Biochemist: The target is the lasso peptide biosynthesis B2 protein from Thermoactinomycetaceae.
Target sequence: MGKFCSFLLSYWYLIYFYIEVRRKGLPAVVNIMKGKGQRKKRRWISEPFIVSGYQLACKMHFLNVECLERSLALYQLLSINSYESRFCIGIRYKPFLSHAWVESKIKTIDESDNRNKFHVFLTLPVEGVEDVEYRLSSNSI
Starting binder, a nanobody, with each chain numbered sequentially: QVQLQESGGGLVQAGGSLRLSCAASGNTSSLNIAGWYRQAPGKEREFVAAILFDDKTIYADSVKGRFTISRDNAKNTVYLQMNSLKPEDTAVYYCASLLNGYWGQGTQVTVSS

Predicted starting complex, target first:
Amino acid sequence: MGKFCSFLLSYWYLIYFYIEVRRKGLPAVVNIMKGKGQRKKRRWISEPFIVSGYQLACKMHFLNVECLERSLALYQLLSINSYESRFCIGIRYKPFLSHAWVESKIKTIDESDNRNKFHVFLTLPVEGVEDVEYRLSSNSI
Amino acid sequence: QVQLQESGGGLVQAGGSLRLSCAASGNTSSLNIAGWYRQAPGKEREFVAAILFDDKTIYADSVKGRFTISRDNAKNTVYLQMNSLKPEDTAVYYCASLLNGYWGQGTQVTVSS
């Protein structure tokens, strides 16, 4: 039951974010997500089922979902089940790439190590991050 | 799959201007975070400019004030306006979709003294 519910929710969120990023652009999607907080006080889907259902949805998805859509969907899924998490977008200098990921206490999905590789310029929930322009201009990245 | 096609390169005299274009195609053509790199012969590829999803721009110090990156989302195209060109700007310029890791084939820019 839990894995199946996580799979269905994840599959739907992947479609939702795939479409909305392309329709409205990433700034609009991020702005909508900034307005959301953790709404639920209890966990409806346990940790193993969240992870396994989400991973299956990504693997079996008919859309070509990339790190952005996958990370937004996971962040949303964790948030509605009252798991603390952080969605991040960062940039690295050599080679210059951008990447989106989720940070979580759930070790099997946590990608916090990306902070060692990327300079973070956006988080949800919003927090203070270093200005990317400052880092590039000072050669600190 | 996404394909990036650069255009607008060429030969120009020092002090001149060029405008590079990068058009993205394919069913996942999104330039939410895009950038330009350049590579001179015998040198490593270096960062030139990037445009973030909120239209915030980032420039290498060597081009700041001379180059302007911009984006037209309706055309799924990113531009690099290069003014006050110097011989040191001579390189192959590559467009990149930074979140996806896609690169174009490059366009040659040659600045003569």
Computation alone supplies both the structures and the verdicts on whether a change strengthens, weakens or preserves binding; nothing here is measured.

Biochemist: Take the starting binder as the reference. In CDR1, Ile33 to Phe swaps a branched aliphatic side chain for an aromatic one. Is that candidate a gain or a loss for binding, in your view?

Structural biologist: Seemingly a loss, by prediction, so the reference stands. Ile33 rests against Ser98 and Phe121 of the target. With Phe33 the model settles on no trustworthy placement, so there are no new contacts to read. The larger ring may simply be too bulky here.

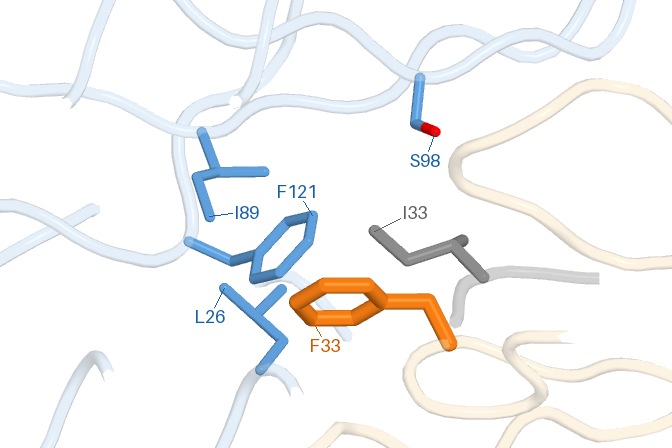
Close-up of Ile33 to Phe, old side chain gray and new one orange, with target residues Leu26, Ile89, Ser98 and Phe121 in blue. Here and below, any dashes link polar atoms that lie close in one sampled model; only those that persist from model to model count as bonds in the text.

Biochemist: Next, in CDR3, Leu99 to Arg. Is this candidate going to bind the target worse?

Structural biologist: Yes, worse, according to the model, and the reference is unchanged. Leu99 sits against the target's Cys67, Leu68, Ser98 and His99. Arg99 gets no reliable position. A likely reason is that a charged side chain is poorly suited to a largely nonpolar contact.

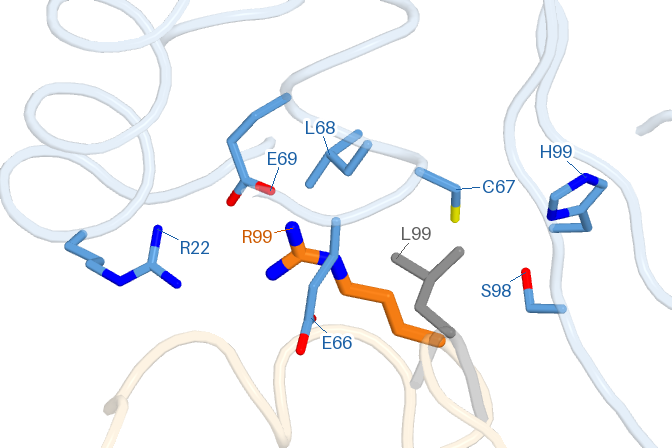
Close-up of Leu99 to Arg, the variant laid onto the earlier design's pose, near target residues Glu66, Cys67, Leu68, Ser98 and His99.

Biochemist: What would you expect if Thr28 to Ile, in CDR1, were applied to the reference and tested against the target?

Structural biologist: Expect weaker binding, likely; the reference is kept. Thr28 only grazes Arg22 and Glu66 of the target, and the model gives Ile28 no dependable placement. Trading a polar side chain for a greasy one beside two charged residues may be part of the cost, though so light a contact explains little.

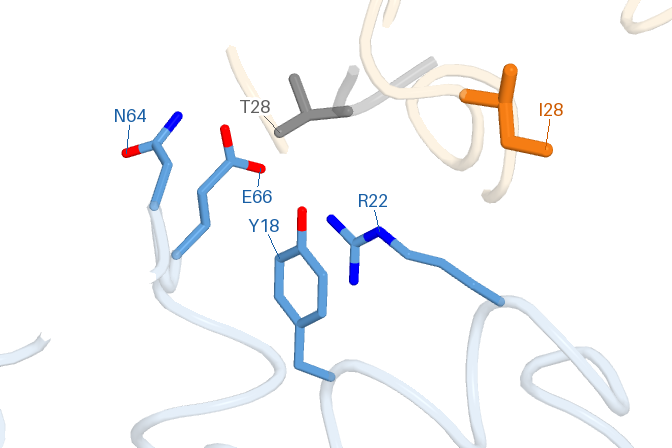
Close-up of Thr28 to Ile, the variant laid onto the earlier design's pose, near target residues Tyr18, Arg22, Asn64 and Glu66.

Biochemist: Now a pair in CDR3: Leu99 to Arg together with Asn100 to Phe. Rate it: helps, hurts, or neutral?

Structural biologist: Hurts, on the computed ranking, so the reference remains. Leu99 supplies the nonpolar contact already described, while Asn100 hydrogen-bonds to the target's Glu66. Neither new side chain is placed with confidence. Arg99 was also predicted to hurt alone; Phe100 cannot form a side-chain hydrogen bond to Glu66, but its own share of the loss is not isolated.

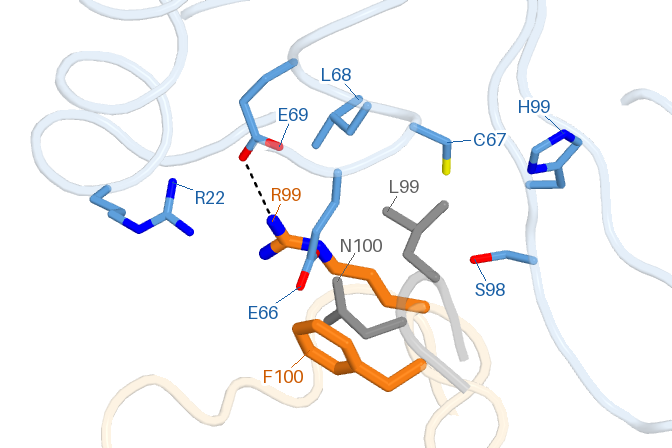
Close-up of Leu99 to Arg with Asn100 to Phe, near target residues Arg22, Glu66, Cys67, Leu68, Ser98 and His99.

Biochemist: Another CDR3 pair: Leu98 to Ala and Tyr102 to Asn. Is this candidate an improvement over the reference?

Structural biologist: Yes, an improvement, and a large one by prediction; it becomes the new reference. Leu98 touches the target's Phe96 and Leu97 and pairs backbone to backbone with Ser98. Ala98 keeps all of that, and its backbone gains a further hydrogen bond to Ser98. Tyr102 merely approaches Glu66, and Asn102 has no lasting contact.

The whole pose also shifts. The binder's Tyr37 now hydrogen-bonds to the backbone of the target's Tyr93, Phe53 reaches Ile89 and Ala96 meets Phe96. In exchange, Ile33 and Leu99 let go of Ser98, and Phe47 leaves Phe96. A smaller residue 98 may allow the closer fit, but the two substitutions came together and their effects can't be separated.

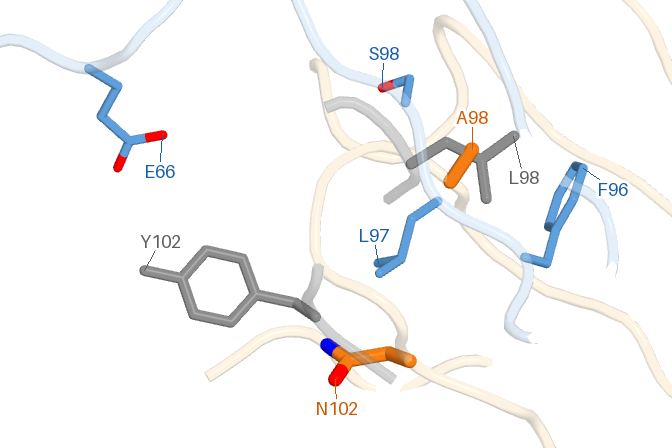
Close-up of Leu98 to Ala with Tyr102 to Asn, near target residues Glu66, Phe96, Leu97 and Ser98.

Biochemist: From that new reference, try Ala98 to Tyr. Does it undermine what the reference already does well against the target?

Structural biologist: Yes, it undermines it, with a large predicted loss, so Ala98 stays. Tyr98 lies against the target's Leu68 and Ser98, giving up Phe96, Leu97 and the backbone hydrogen bonds to Ser98. The pose moves again: Phe53 loses Ile89 and Trp103 loses Phe96. Asn32, Ile33 and Phe47 pick up Leu26, Ser98 and Phe96 respectively, evidently without making up the difference. The likeliest culprit is the size of the tyrosine.

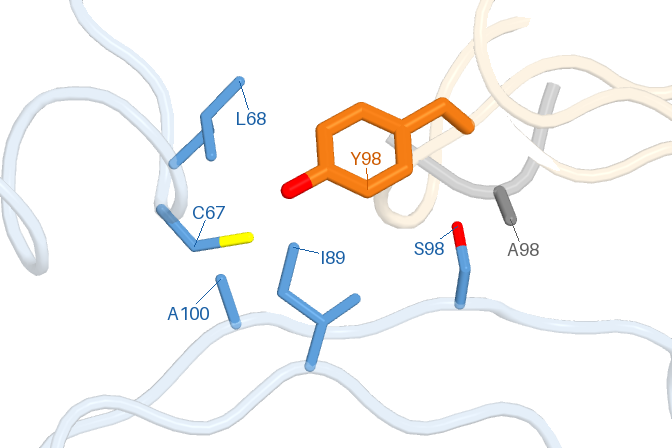
Close-up of Ala98 to Tyr, the old binder laid onto the new pose, near target residues Cys67, Leu68, Ile89, Ser98 and Ala100.

Biochemist: Back to position 99, this time with Leu99 to Phe. Would you call that candidate a gain or a loss?

Structural biologist: Seemingly a gain, on the model's ranking, and it is carried forward as the reference. In the shifted pose Leu99 does little more than brush Ser98. Phe99 lies against Cys67, Ser98 and His99 of the target. Ala98 drops its extra backbone hydrogen bond to Ser98, though the backbone pairing there remains. The broader aromatic surface probably accounts for the added contact.

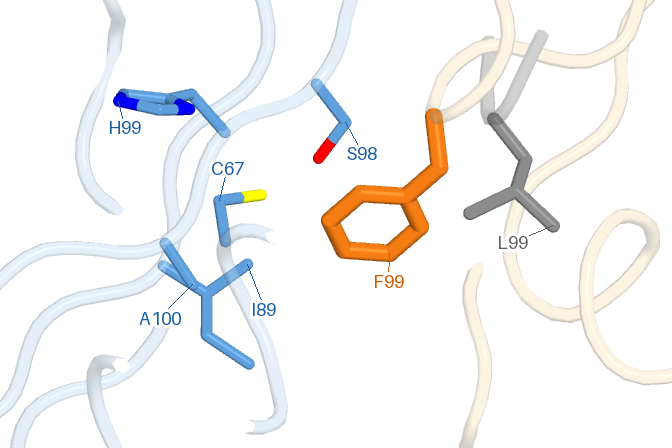
Close-up of Leu99 to Phe, near target residues Cys67, Ile89, Ser98, His99 and Ala100.

Biochemist: With Phe99 in place, consider Ile33 to Val in CDR1. Is the candidate going to bind worse?

Structural biologist: No, better, by prediction; it is the new reference. Ile33 touches the target's Phe121, whereas Val33 meets Ile91 and Ser98. Phe99 also reaches Ile89. The slightly smaller side chain may fit this spot more comfortably while staying nonpolar.

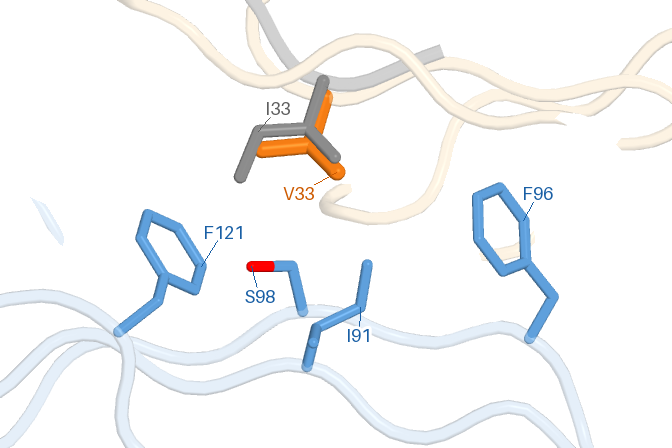
Close-up of Ile33 to Val, near target residues Ile91, Phe96, Ser98 and Phe121.

Biochemist: What would you expect from Asn32 to Phe, in CDR1, combined with Phe99 to His, in CDR3?

Structural biologist: Expect much weaker binding, likely, and no change of reference. Asn32 moves from a contact with the target's Leu26 to one with Val21 once it is Phe. Phe99 touches Cys67, Leu68, Ile89, Ser98 and His99; His99 in the binder offers a hydrogen bond to Glu66 instead. One polar contact may be a poor trade for that broad nonpolar surface, but the candidate doesn't show which substitution costs more.

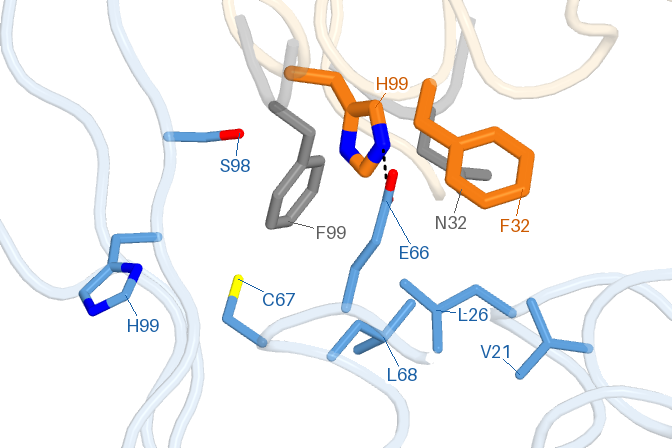
Close-up of Asn32 to Phe with Phe99 to His, near target residues Val21, Leu26, Glu66, Cys67, Leu68, Ser98 and His99.

Biochemist: Rate Ile58 to Lys, in CDR2, paired with Ala98 to Phe: helps, hurts, or neutral?

Structural biologist: Hurts, and badly, in the predictions; the reference holds. Ile58 lies against the target's Val132, Glu133 and Leu136, while Ala98 covers Phe96 and Leu97 and pairs with Ser98. Neither replacement can be placed reliably. Bulk at 98 was already predicted to be costly as Tyr, so Phe98 may contribute, but the role of Lys58 stays open.

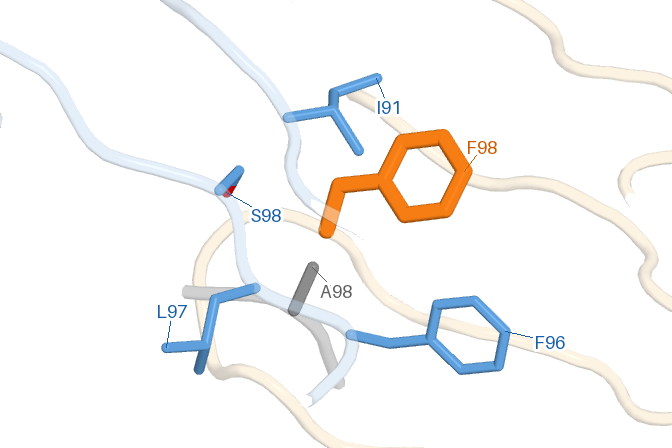
Close-up of Ala98 to Phe, near target residues Ile91, Phe96, Leu97 and Ser98.

Biochemist: Is Phe53 to Ile, in CDR2, with Gly101 to Arg, in CDR3, an improvement over the reference?

Structural biologist: No, it's a step backward, as modelled, and the reference is retained. Phe53 spans Leu26, Pro27, Val30, Ile89, Phe121 and Leu122 of the target; Ile53 keeps only Leu26 and Leu122. Gly101 just skims Phe96 and Leu97, and Arg101 leans on Leu97. The shrunken contact at 53 is a plausible reason, though Arg101 could share the blame.

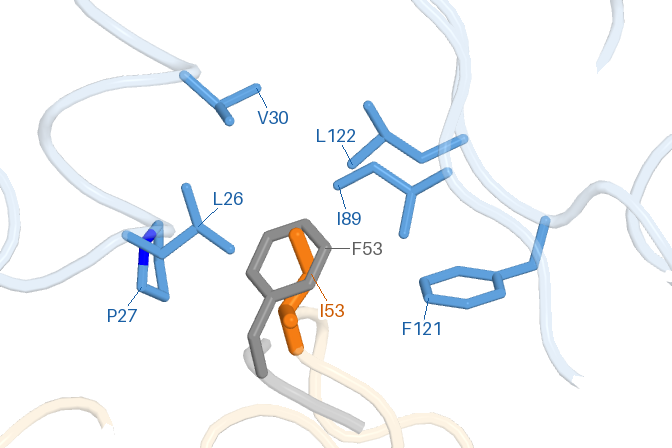
Close-up of Phe53 to Ile, near target residues Leu26, Pro27, Val30, Ile89, Phe121 and Leu122.

Biochemist: Does Ser29 to Val, in CDR1, undermine what the reference does well?

Structural biologist: No, it keeps pace: predicted binding is about the same, and the reference is left as it is. Ser29 comes only marginally near the target's Arg22, and Val29 has no persistent contact. With so little at stake, a small effect is unsurprising.

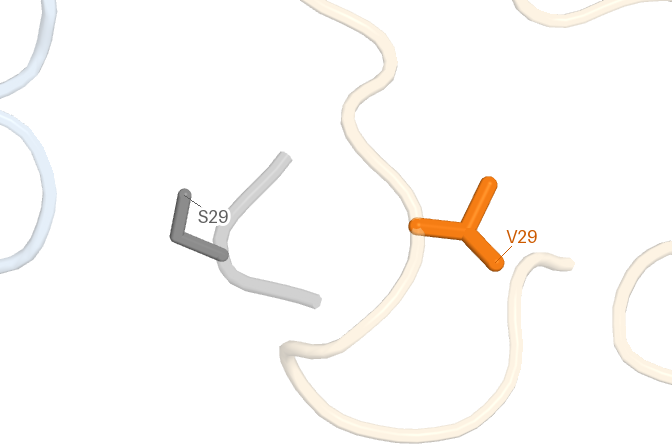
Close-up of Ser29 to Val, the old binder laid onto the new pose, with no target residue close enough to be drawn.

Biochemist: Ile58 to Tyr now, on its own. Gain or loss?

Structural biologist: Seemingly a loss, and a large one by computation, so Ile58 stays. Yet Tyr58 touches the same three target residues as Ile58: Val132, Glu133 and Leu136. The contacts don't explain the drop; the tyrosine's size or its polar hydroxyl may be unwelcome, but that is a guess.

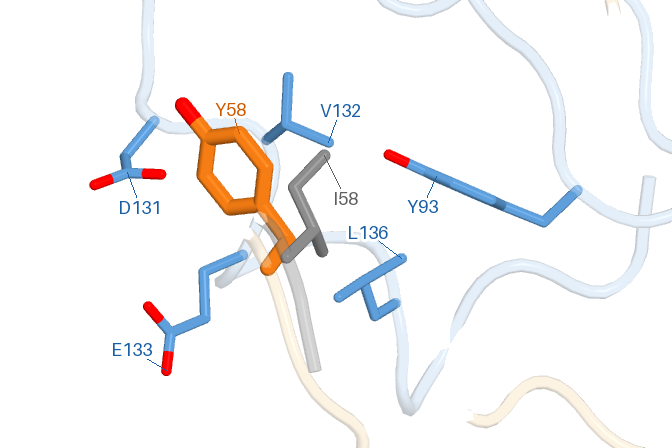
Close-up of Ile58 to Tyr, near target residues Tyr93, Asp131, Val132, Glu133 and Leu136.

Biochemist: Would Gly35 to Glu, in CDR1, plus Phe99 to Val, in CDR3, bind the target worse?

Structural biologist: Yes, far worse, the predictions say, and the reference carries on. Gly35 passes close to the target's Phe96, and Phe99 makes its wide nonpolar contact. Neither new side chain gets a credible placement. Val99 is smaller than Phe and Glu35 brings charge and bulk, but the pair doesn't reveal which matters more.

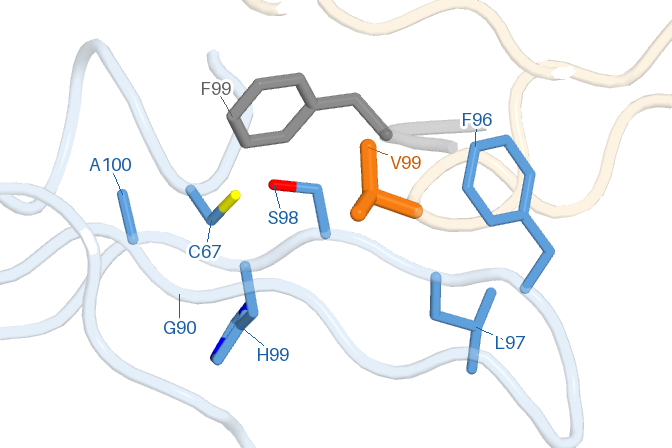
Close-up of Phe99 to Val, the variant laid onto the earlier design's pose, near target residues Cys67, Phe96, Leu97, Ser98 and His99.

Biochemist: What would you expect of Ser29 to Thr, in CDR1, with Thr57 to Val, in CDR2?

Structural biologist: Expect roughly unchanged binding, with the reference kept. Thr29 does reach the target's Val21 and Arg22, more than Ser29 manages, but the prediction shows no clear benefit. Residue 57 has no stable target contact in either form.

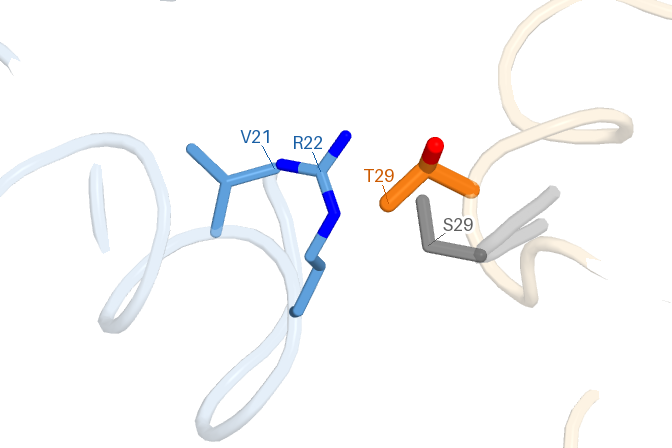
Close-up of Ser29 to Thr, near target residues Val21 and Arg22.

Biochemist: Rate Gly35 to Gln, alone: helps, hurts, or neutral?

Structural biologist: Hurts, with a large predicted loss; Gly35 is retained. Glycine has no side chain where the binder runs near the target's Phe96, and the model can't place Gln35 with any assurance. There is probably little room for a long polar side chain.

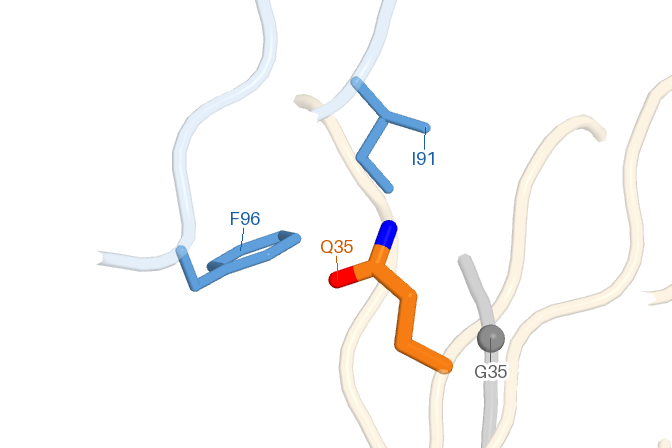
Close-up of Gly35 to Gln, near target residues Ile91 and Phe96.

Biochemist: Which design comes out on top, then?

Structural biologist: The reference carrying Ile33 to Val, Leu98 to Ala, Leu99 to Phe and Tyr102 to Asn. It is predicted to bind far better than the starting binder, with a confidently modelled interface.
Final binder sequence: QVQLQESGGGLVQAGGSLRLSCAASGNTSSLNVAGWYRQAPGKEREFVAAILFDDKTIYADSVKGRFTISRDNAKNTVYLQMNSLKPEDTAVYYCASAFNGNWGQGTQVTVSS

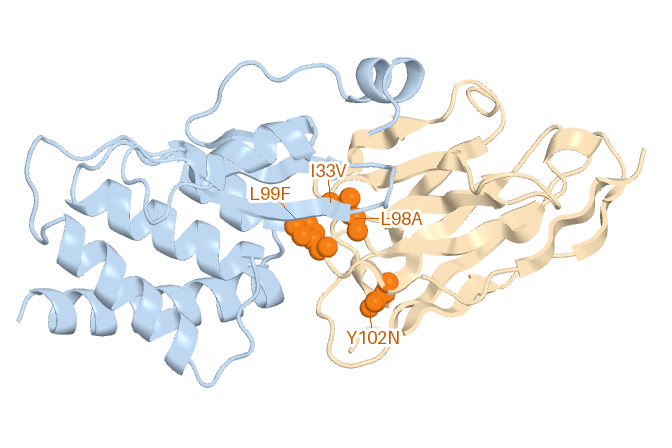
The whole final complex, target pale blue and binder pale orange, with the side chains that differ from the start as orange spheres.

Biochemist: So what does this target want from a binder?

Structural biologist: The predictions favor a mostly nonpolar surface with close-fitting small residues. At 99, a broad aromatic such as Phe is favored over Leu, and Arg is disfavored; His and Val appeared only in losing pairs. At 98, keep Ala, which preserves the backbone pairing with the target's Ser98; Tyr is costly, and Phe is suspect. At 33, a compact aliphatic does best: Val over Ile, with Phe disfavored in the starting design.

In CDR2, Phe53 covers much of the target's nonpolar patch and is worth keeping, though its one replacement came with a second substitution. Ile58 should stay, since Tyr alone is predicted to be poor and Lys fell in a losing pair. Leave Gly35 without a side chain. Position 29 tolerates small changes but offers little to gain. Above all, avoid bulk at 35 and 98, and avoid giving up nonpolar contact at 99 for charge.